The target was a tetratricopeptide repeat protein from Aeromonas.

Target sequence: MTYGEYTGDDAAHDMIEKEKFMKQKYQEAVSYEFGIGVDADFLKAIEIYEIAALRGHPQSNLKLGILYFHGHGVTQNINKAIKYFWKAGERGCALSYFTLGWIYDEGVLIPKDDDKAEYCYKKSAEKGNGNAQYNLSQLCLKISEKKAKKSYEKNQ

Starting minibinder sequence: MLEEIIDALKKRFNGYLTPEEQEELDKKLDKISHHARDHGDDFSDAFDVLQVYFIMFYVYIQKQKKKK

All structures and binding outcomes described here were computed, and none was checked by experiment.

## Variant 1: Met1Tyr and Met56Leu

The first variant placed an aromatic ring at the binder's N-terminus (Met1Tyr) and a branched side chain in helix 3 (Met56Leu). Neither methionine had assignable contacts, because the starting design, the first parent, could not be placed reliably on the target.

The variant scored below the parent. Its placement was also uncertain, so no contact could explain the decline, and both mutations were dropped.

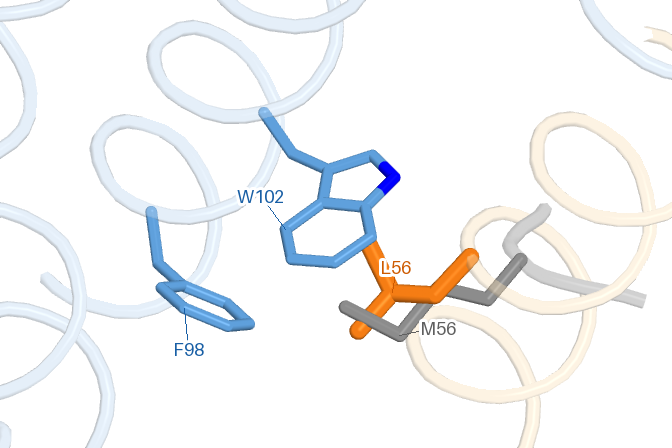
Met56Leu near the target's Phe98 and Trp102, with the old side chain in gray, the new one in orange and target residues in blue. Here and below, any dashes link polar atoms that lie close in one sampled model; the description keeps to bonds found in a majority of the models.

## Variant 2: Val49Met and Lys66Arg

Val49Met lengthened a hydrophobic side chain in helix 3, while Lys66Arg exchanged one positive group for another near that helix's end. Neither original residue had a known partner.

Predicted affinity was essentially unchanged. The binder still lacked a well-defined position on the target, and the starting design remained the parent.

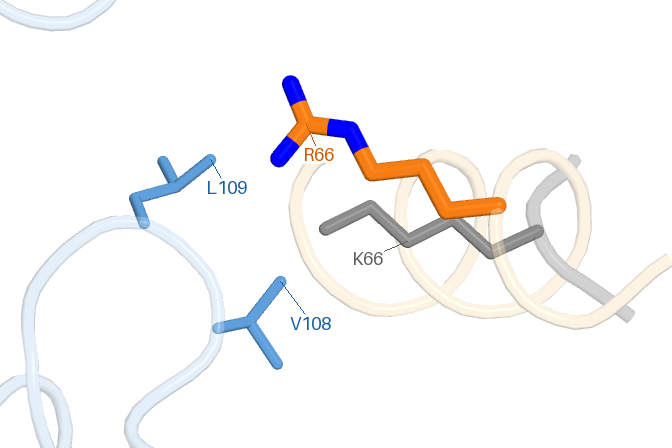
Lys66Arg with the target's Val108 and Leu109.

## Variant 3: Arg12Lys and Lys66Met

Arg12Lys conserved a positive charge in helix 1, and Lys66Met removed one from helix 3. The contacts of both old residues were again undefined.

This variant came out ahead in the prediction and became the parent. The model now settled on a binding arrangement, with helix 3 lying against the target. Lys12 had no consistent partner, and Met66 only grazed the target's Val108. An uncharged side chain may have suited that hydrophobic neighbor better than lysine or arginine, but such slight contact explained little, and neither mutation could be credited alone.

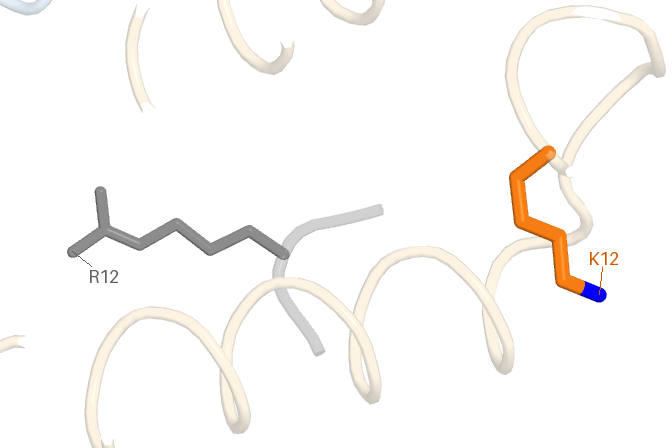
Arg12Lys, with the earlier binder superimposed on the variant's pose and no target residue near enough to be shown.

## Variant 4: Phe47Ala, Ile55Lys and Val59Thr

Phe47Ala, Ile55Lys and Val59Thr altered the hydrophobic face of helix 3. In the parent, Phe47 rested against the target's Phe34, Ile55 against its Phe69 and Phe85, and Val59 against its Trp102, Val108 and Leu109.

The calculation strongly disfavored the variant, which no longer docked in a reliable way and was discarded. Each mutation had a plausible cost: alanine removed a large packing surface, lysine brought charge among aromatic rings, and threonine put a hydroxyl into nonpolar surroundings. Their separate shares could not be resolved.

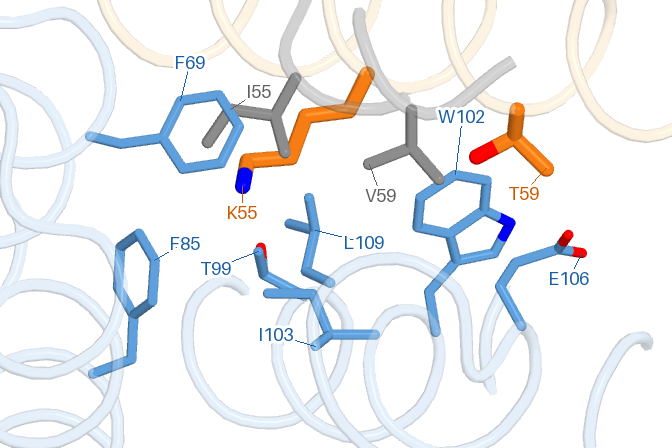
Ile55Lys and Val59Thr superimposed on the parent's pose, with the target's Phe69, Phe85, Thr99, Trp102, Ile103, Glu106 and Leu109.

## Variant 5: Gln51Asp, Ile55Leu and Tyr60Lys

Gln51Asp introduced an acid where the binder met the target's Ile66. Ile55Leu reshaped the side chain beside the target's Phe69 and Phe85, and Tyr60Lys changed a helix 3 residue with no persistent target contact.

The variant scored about level with the parent, which was retained. The pose shifted, and Leu55 lay against the target's Phe69 and His70. Asp51 still met Ile66 and formed a salt bridge with the target's Lys63, but it also approached the like-charged Glu33. The binder's Met1, Leu9 and Lys12 gained contacts, whereas its Ser44 lost packing and hydrogen bonds. These gains and losses may have roughly canceled.

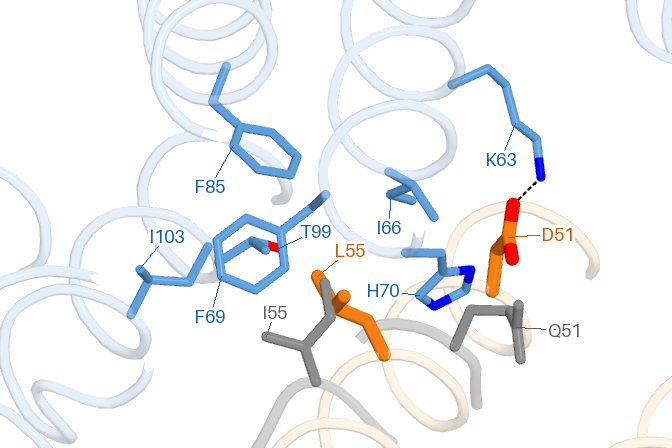
Ile55Leu and Gln51Asp among the target's Lys63, Ile66, Phe69, His70, Phe85, Thr99 and Ile103.

## Variant 6: Ser44Asp and Gln51Asp

Ser44Asp and Gln51Asp added negative charges to the same face of helix 3. Ser44 had touched the target's Val30 and hydrogen-bonded to its Lys63, partly through the backbone, while Gln51 had lain against its Ile66.

The modelled interaction became much weaker, with no dependable pose, and the variant was set aside. Asp51 had been tolerated in variant 5, which pointed to Asp44 or to the combination. Together with the binder's existing Asp48, the new acids may have concentrated too much negative charge near the target's Glu33.

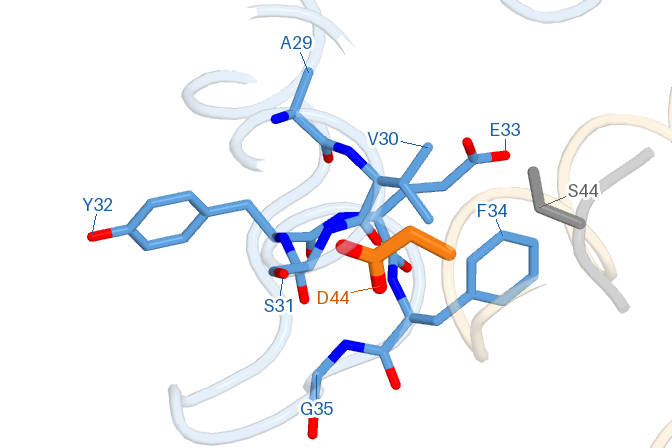
Ser44Asp superimposed on the parent's pose, beside the target stretch from Ala29 to Gly35, including Val30 and Glu33.

## Variant 7: Ser44Asp, Phe47Leu and Asp48Glu

Here Ser44Asp was combined with Phe47Leu and Asp48Glu. Ser44 had contacted the target's Val30 and Lys63, and Phe47 its Phe34. Asp48 had made a hydrogen bond to the target's Gln59 and a salt bridge to its Lys63, while also touching Leu62 and Ile66.

Predicted affinity increased, and all three mutations passed into the new parent. Asp44 now lay against the target's Tyr26 and hydrogen-bonded to Gln27, and Leu47 kept the contact with Phe34. Glu48 gave up the salt bridge but reached Tyr26 with a hydrogen bond, while resting on Gln59 and Leu62.

Elsewhere, the binder's Gln51 gained a hydrogen bond to the target's Glu33, and Met1 and Ile5 met the target's Ile36 and Phe34, respectively. The binder's Tyr53 lost a hydrogen bond and its Val59 some packing. The rearranged polar network probably helped, though no mutation was isolated. Evidently Asp44 could be accommodated in this setting.

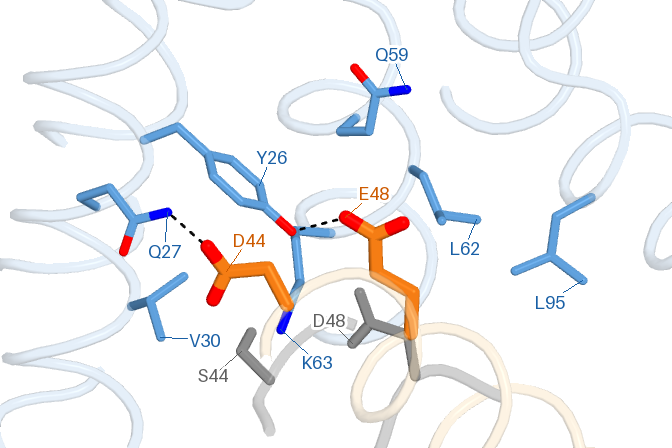
Asp48Glu and Ser44Asp with the target's Tyr26, Gln27, Val30, Gln59, Leu62, Lys63 and Leu95.

## Variant 8: Asp44Met, Glu48Leu and Gln51Leu

Asp44Met, Glu48Leu and Gln51Leu made the polar stretch of helix 3 hydrophobic. The old residues had hydrogen-bonded to the target: Asp44 to Gln27, Glu48 to Tyr26, and Gln51 to Glu33 and Lys63.

The variant fell far behind in the prediction and was rejected, having lost a defined binding position. None of the new side chains could replace those hydrogen bonds, so they may have covered polar target groups without satisfying them.

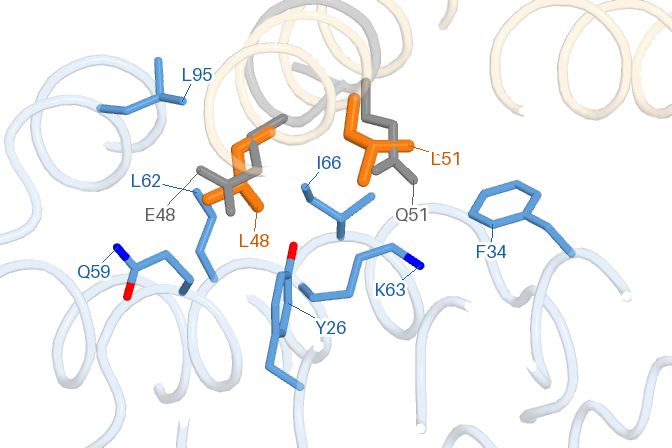
Glu48Leu and Gln51Leu with the target's Tyr26, Phe34, Gln59, Leu62, Lys63, Ile66 and Leu95.

## Variant 9: Glu48Gln and Lys63Val

Glu48Gln neutralized the side chain that bonded to the target's Tyr26. Lys63Val shortened the binder's own Lys63, which had formed a salt bridge with the target's Glu106 and leaned on its Val108.

Predicted affinity decreased sharply, and the parent stood. No trustworthy pose remained. Glutamine preserved length and hydrogen-bonding ability, whereas valine could not form the salt bridge and is less suited to helices. Lys63Val was therefore the likelier cause, although it was not tested alone.

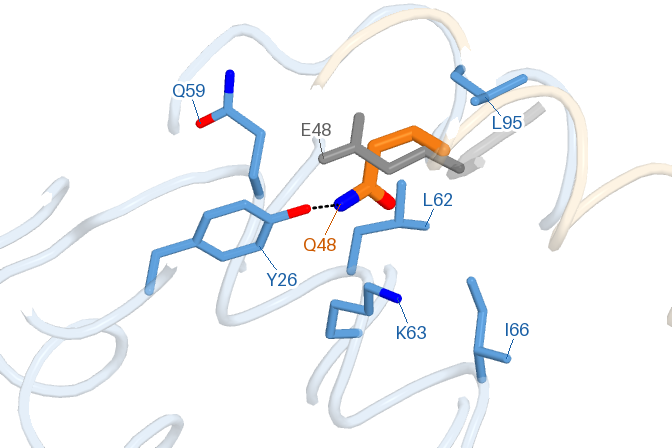
Glu48Gln with the target's Tyr26, Gln59, Leu62, Lys63, Ile66 and Leu95.

## Variant 10: Leu47Phe and Val49Leu

Leu47Phe restored the original ring opposite the target's Phe34, where Leu47 had been packing. Val49Leu enlarged a residue that had only brushed the target's Leu95.

This variant scored far below the parent, could not be positioned with confidence, and was dropped. Phenylalanine had fitted at position 47 in an earlier parent, so the ring was not inherently unsuitable. Added bulk at either site may have crowded the rearranged interface, but the contacts did not settle the matter.

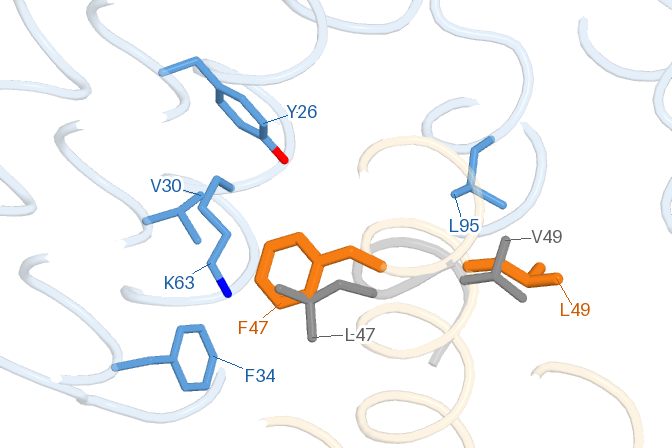
Leu47Phe and Val49Leu with the target's Tyr26, Val30, Phe34, Lys63 and Leu95.

## Variant 11: Tyr58Phe and Met66Gln

Tyr58Phe removed a hydroxyl that hydrogen-bonded to the target's Gln76, from a ring set against its Phe69, His70 and Leu109. Met66Gln made a residue at the fringe of the target's Val108 polar.

The pair was heavily disfavored by the calculation and was not kept. The binder's placement again became uncertain. Loss of the Gln76 bond was one possible reason. Another was position 66 itself, since a well-defined pose had first appeared in the variant that introduced methionine there.

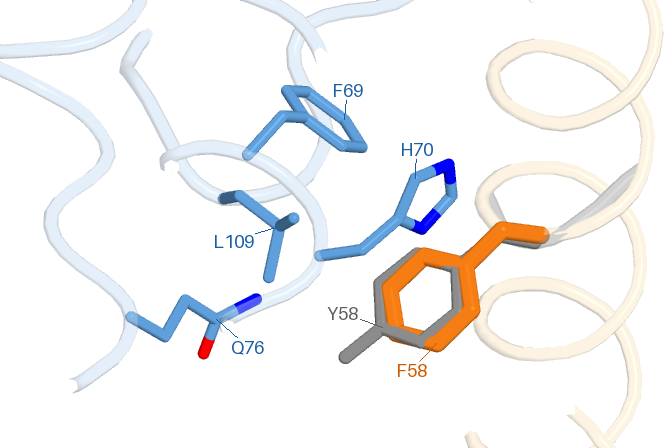
Tyr58Phe with the target's Phe69, His70, Gln76 and Leu109.

## Variant 12: Glu48Arg and Gln62Thr

Glu48Arg reversed the charge of the residue contacting the target's Tyr26, Gln59 and Leu62. Gln62Thr shortened a helix 3 side chain lying against the target's Leu109.

The prediction showed no appreciable change, and the parent was kept. Arg48 reproduced the glutamate's hydrogen bond and packing, suggesting that reach and polarity mattered more there than the sign of the charge. Thr62 met the target's Val108 instead, and the binder's Val59 gained contact with Glu106. Tyr58 lost its contacts with the target's His70 and Gln76, so the hydrogen bond removed in variant 11 appeared dispensable, at least here.

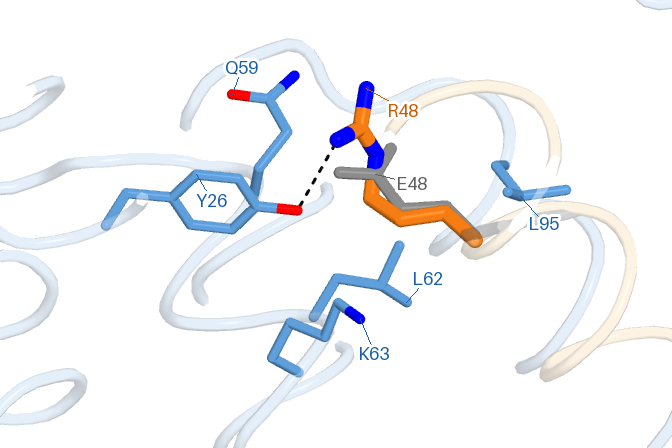
Glu48Arg with the target's Tyr26, Gln59, Leu62, Lys63 and Leu95.

## Variant 13: Lys12Arg and Ile55Leu

Lys12Arg returned arginine to helix 1, where Lys12 had come to hydrogen-bond with the target's His72. Ile55Leu moved the branch point of a side chain that touched the target's Ile66 and Phe69.

The modelled interaction got stronger, making this variant the parent. Arg12 formed a salt bridge with the target's Glu33 and lay against Phe42 and His72. Leu55 kept the old partners and extended to the target's Phe85, Thr99 and Ile103. The binder's Leu9 also gained packing, while Gln51 and Gln62 lost some.

Arginine's broad, charged end and leucine's fuller fit in the hydrophobic pocket both offered plausible explanations. Each residue had appeared earlier without evident benefit, so their value probably depended on the surrounding interface.

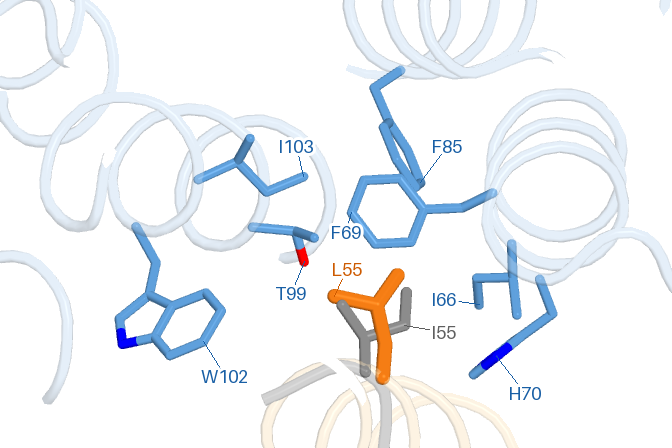
Ile55Leu among the target's Ile66, Phe69, His70, Phe85, Thr99, Trp102 and Ile103.

## Variant 14: Ile5Met and Phe54Met

Ile5Met and Phe54Met introduced flexible, unbranched side chains. Ile5, in helix 1, had rested on the target's Phe34, while Phe54, in helix 3, had only skimmed its His70.

The calculation favored the variant, and it replaced the parent. Met5 spanned the target's Phe34 and Ile36, whereas Met54 remained marginal. The binder's Leu55 traded contact with the target's Ile66 for Trp102. Methionine's longer reach at position 5 was the more visible explanation, though an indirect effect of Met54 could not be excluded.

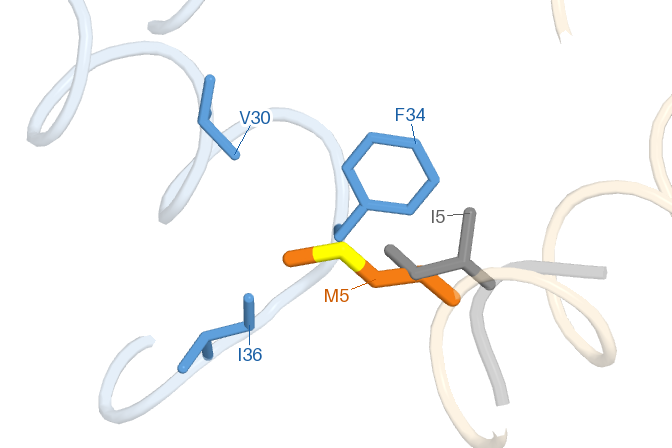
Ile5Met with the target's Val30, Phe34 and Ile36.

## Variant 15: Gln51Asp and Tyr60Lys

Gln51Asp and Tyr60Lys were now made in this later parent. Gln51 had hydrogen-bonded to both Glu33 and Lys63 of the target and touched its Ile66, while Tyr60 still had no regular partner.

Predicted affinity stayed about the same, and neither mutation was adopted. Lys60 made no lasting contact. As in variant 5, Asp51 paired with the target's Lys63 but sat near Glu33, so repulsion probably offset attraction. The binder's Leu55 regained the target's Ile66, but Met5 lost Ile36 and Glu48 lost its bond to Tyr26.

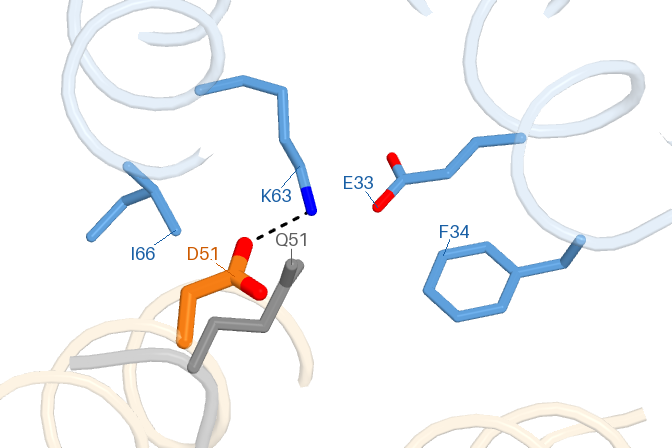
Gln51Asp with the target's Glu33, Phe34, Lys63 and Ile66.

## Variant 16: Leu9Ser and Arg12Phe

Leu9Ser and Arg12Phe both changed helix 1. Leu9 had packed against the target's Phe34, and Arg12 had combined its salt bridge to Glu33 with contacts to Phe34, Phe42 and His72.

The variant came out far behind in the prediction. Ser9 scarcely reached Phe34, Phe12 retained only His72, and the binder's Leu55 lost the target's Trp102. Losing hydrophobic cover and the salt bridge together probably undermined the hold of helix 1.

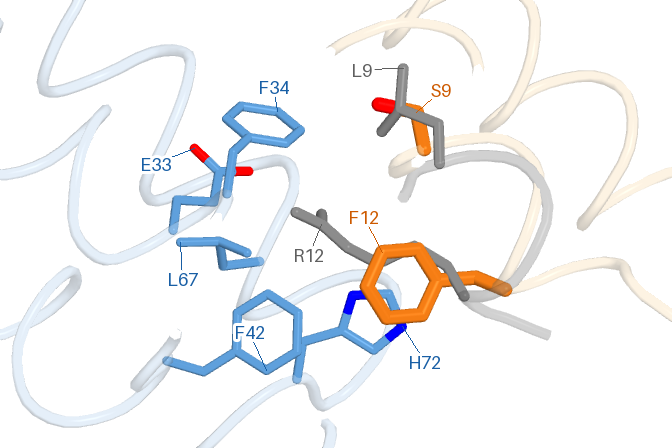
Arg12Phe and Leu9Ser with the target's Glu33, Phe34, Phe42, Leu67 and His72.

## The final design

Variant 14 was the best overall, scoring far above the start with a confidently predicted interface. It carried Ile5Met, Ser44Asp, Phe47Leu, Asp48Glu, Phe54Met, Ile55Leu and Lys66Met.

Final sequence: MLEEMIDALKKRFNGYLTPEEQEELDKKLDKISHHARDHGDDFDDALEVLQVYMLMFYVYIQKQKMKK

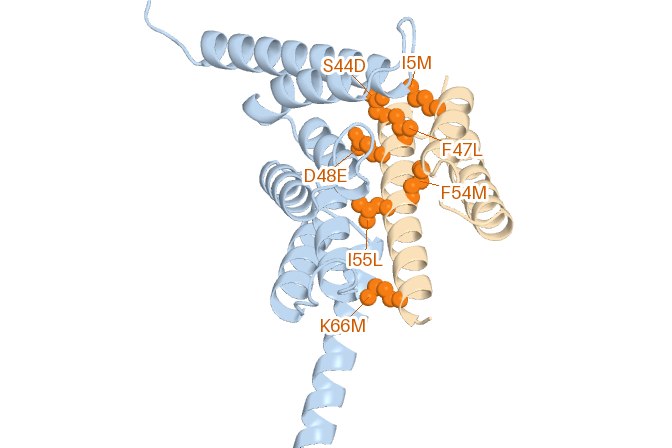
The final complex, with the target in pale blue, the binder in pale orange and side chains differing from the start as orange spheres.

## What the predictions favored

The predictions favored hydrophobic side chains over two regions of the target. The binder's Met5, Ala8, Leu9 and Leu47 surrounded Phe34. Its Leu55, Met56, Tyr58 and Val59 covered the surface formed by Phe69, Phe85, Trp102, Val108 and Leu109, with leucine at 55 fitting most extensively.

Polar partners were preferred around these regions. On the binder, that meant a long hydrogen-bonding residue at 48 for the target's Tyr26, glutamine at 51 for its Glu33 and Lys63, and positive charges at 12 and 63 for its Glu33 and Glu106. Aspartate at 51 offered no net gain, and position 60 appeared tolerant.

Because mutations always came in groups, the cautions applied to combinations. The calculations argued against shrinking or adding polarity to the main hydrophobic contacts, making positions 44, 48 and 51 all hydrophobic or all acidic, enlarging 47 and 49 together, and removing the salt-bridging side chains at 12 or 63.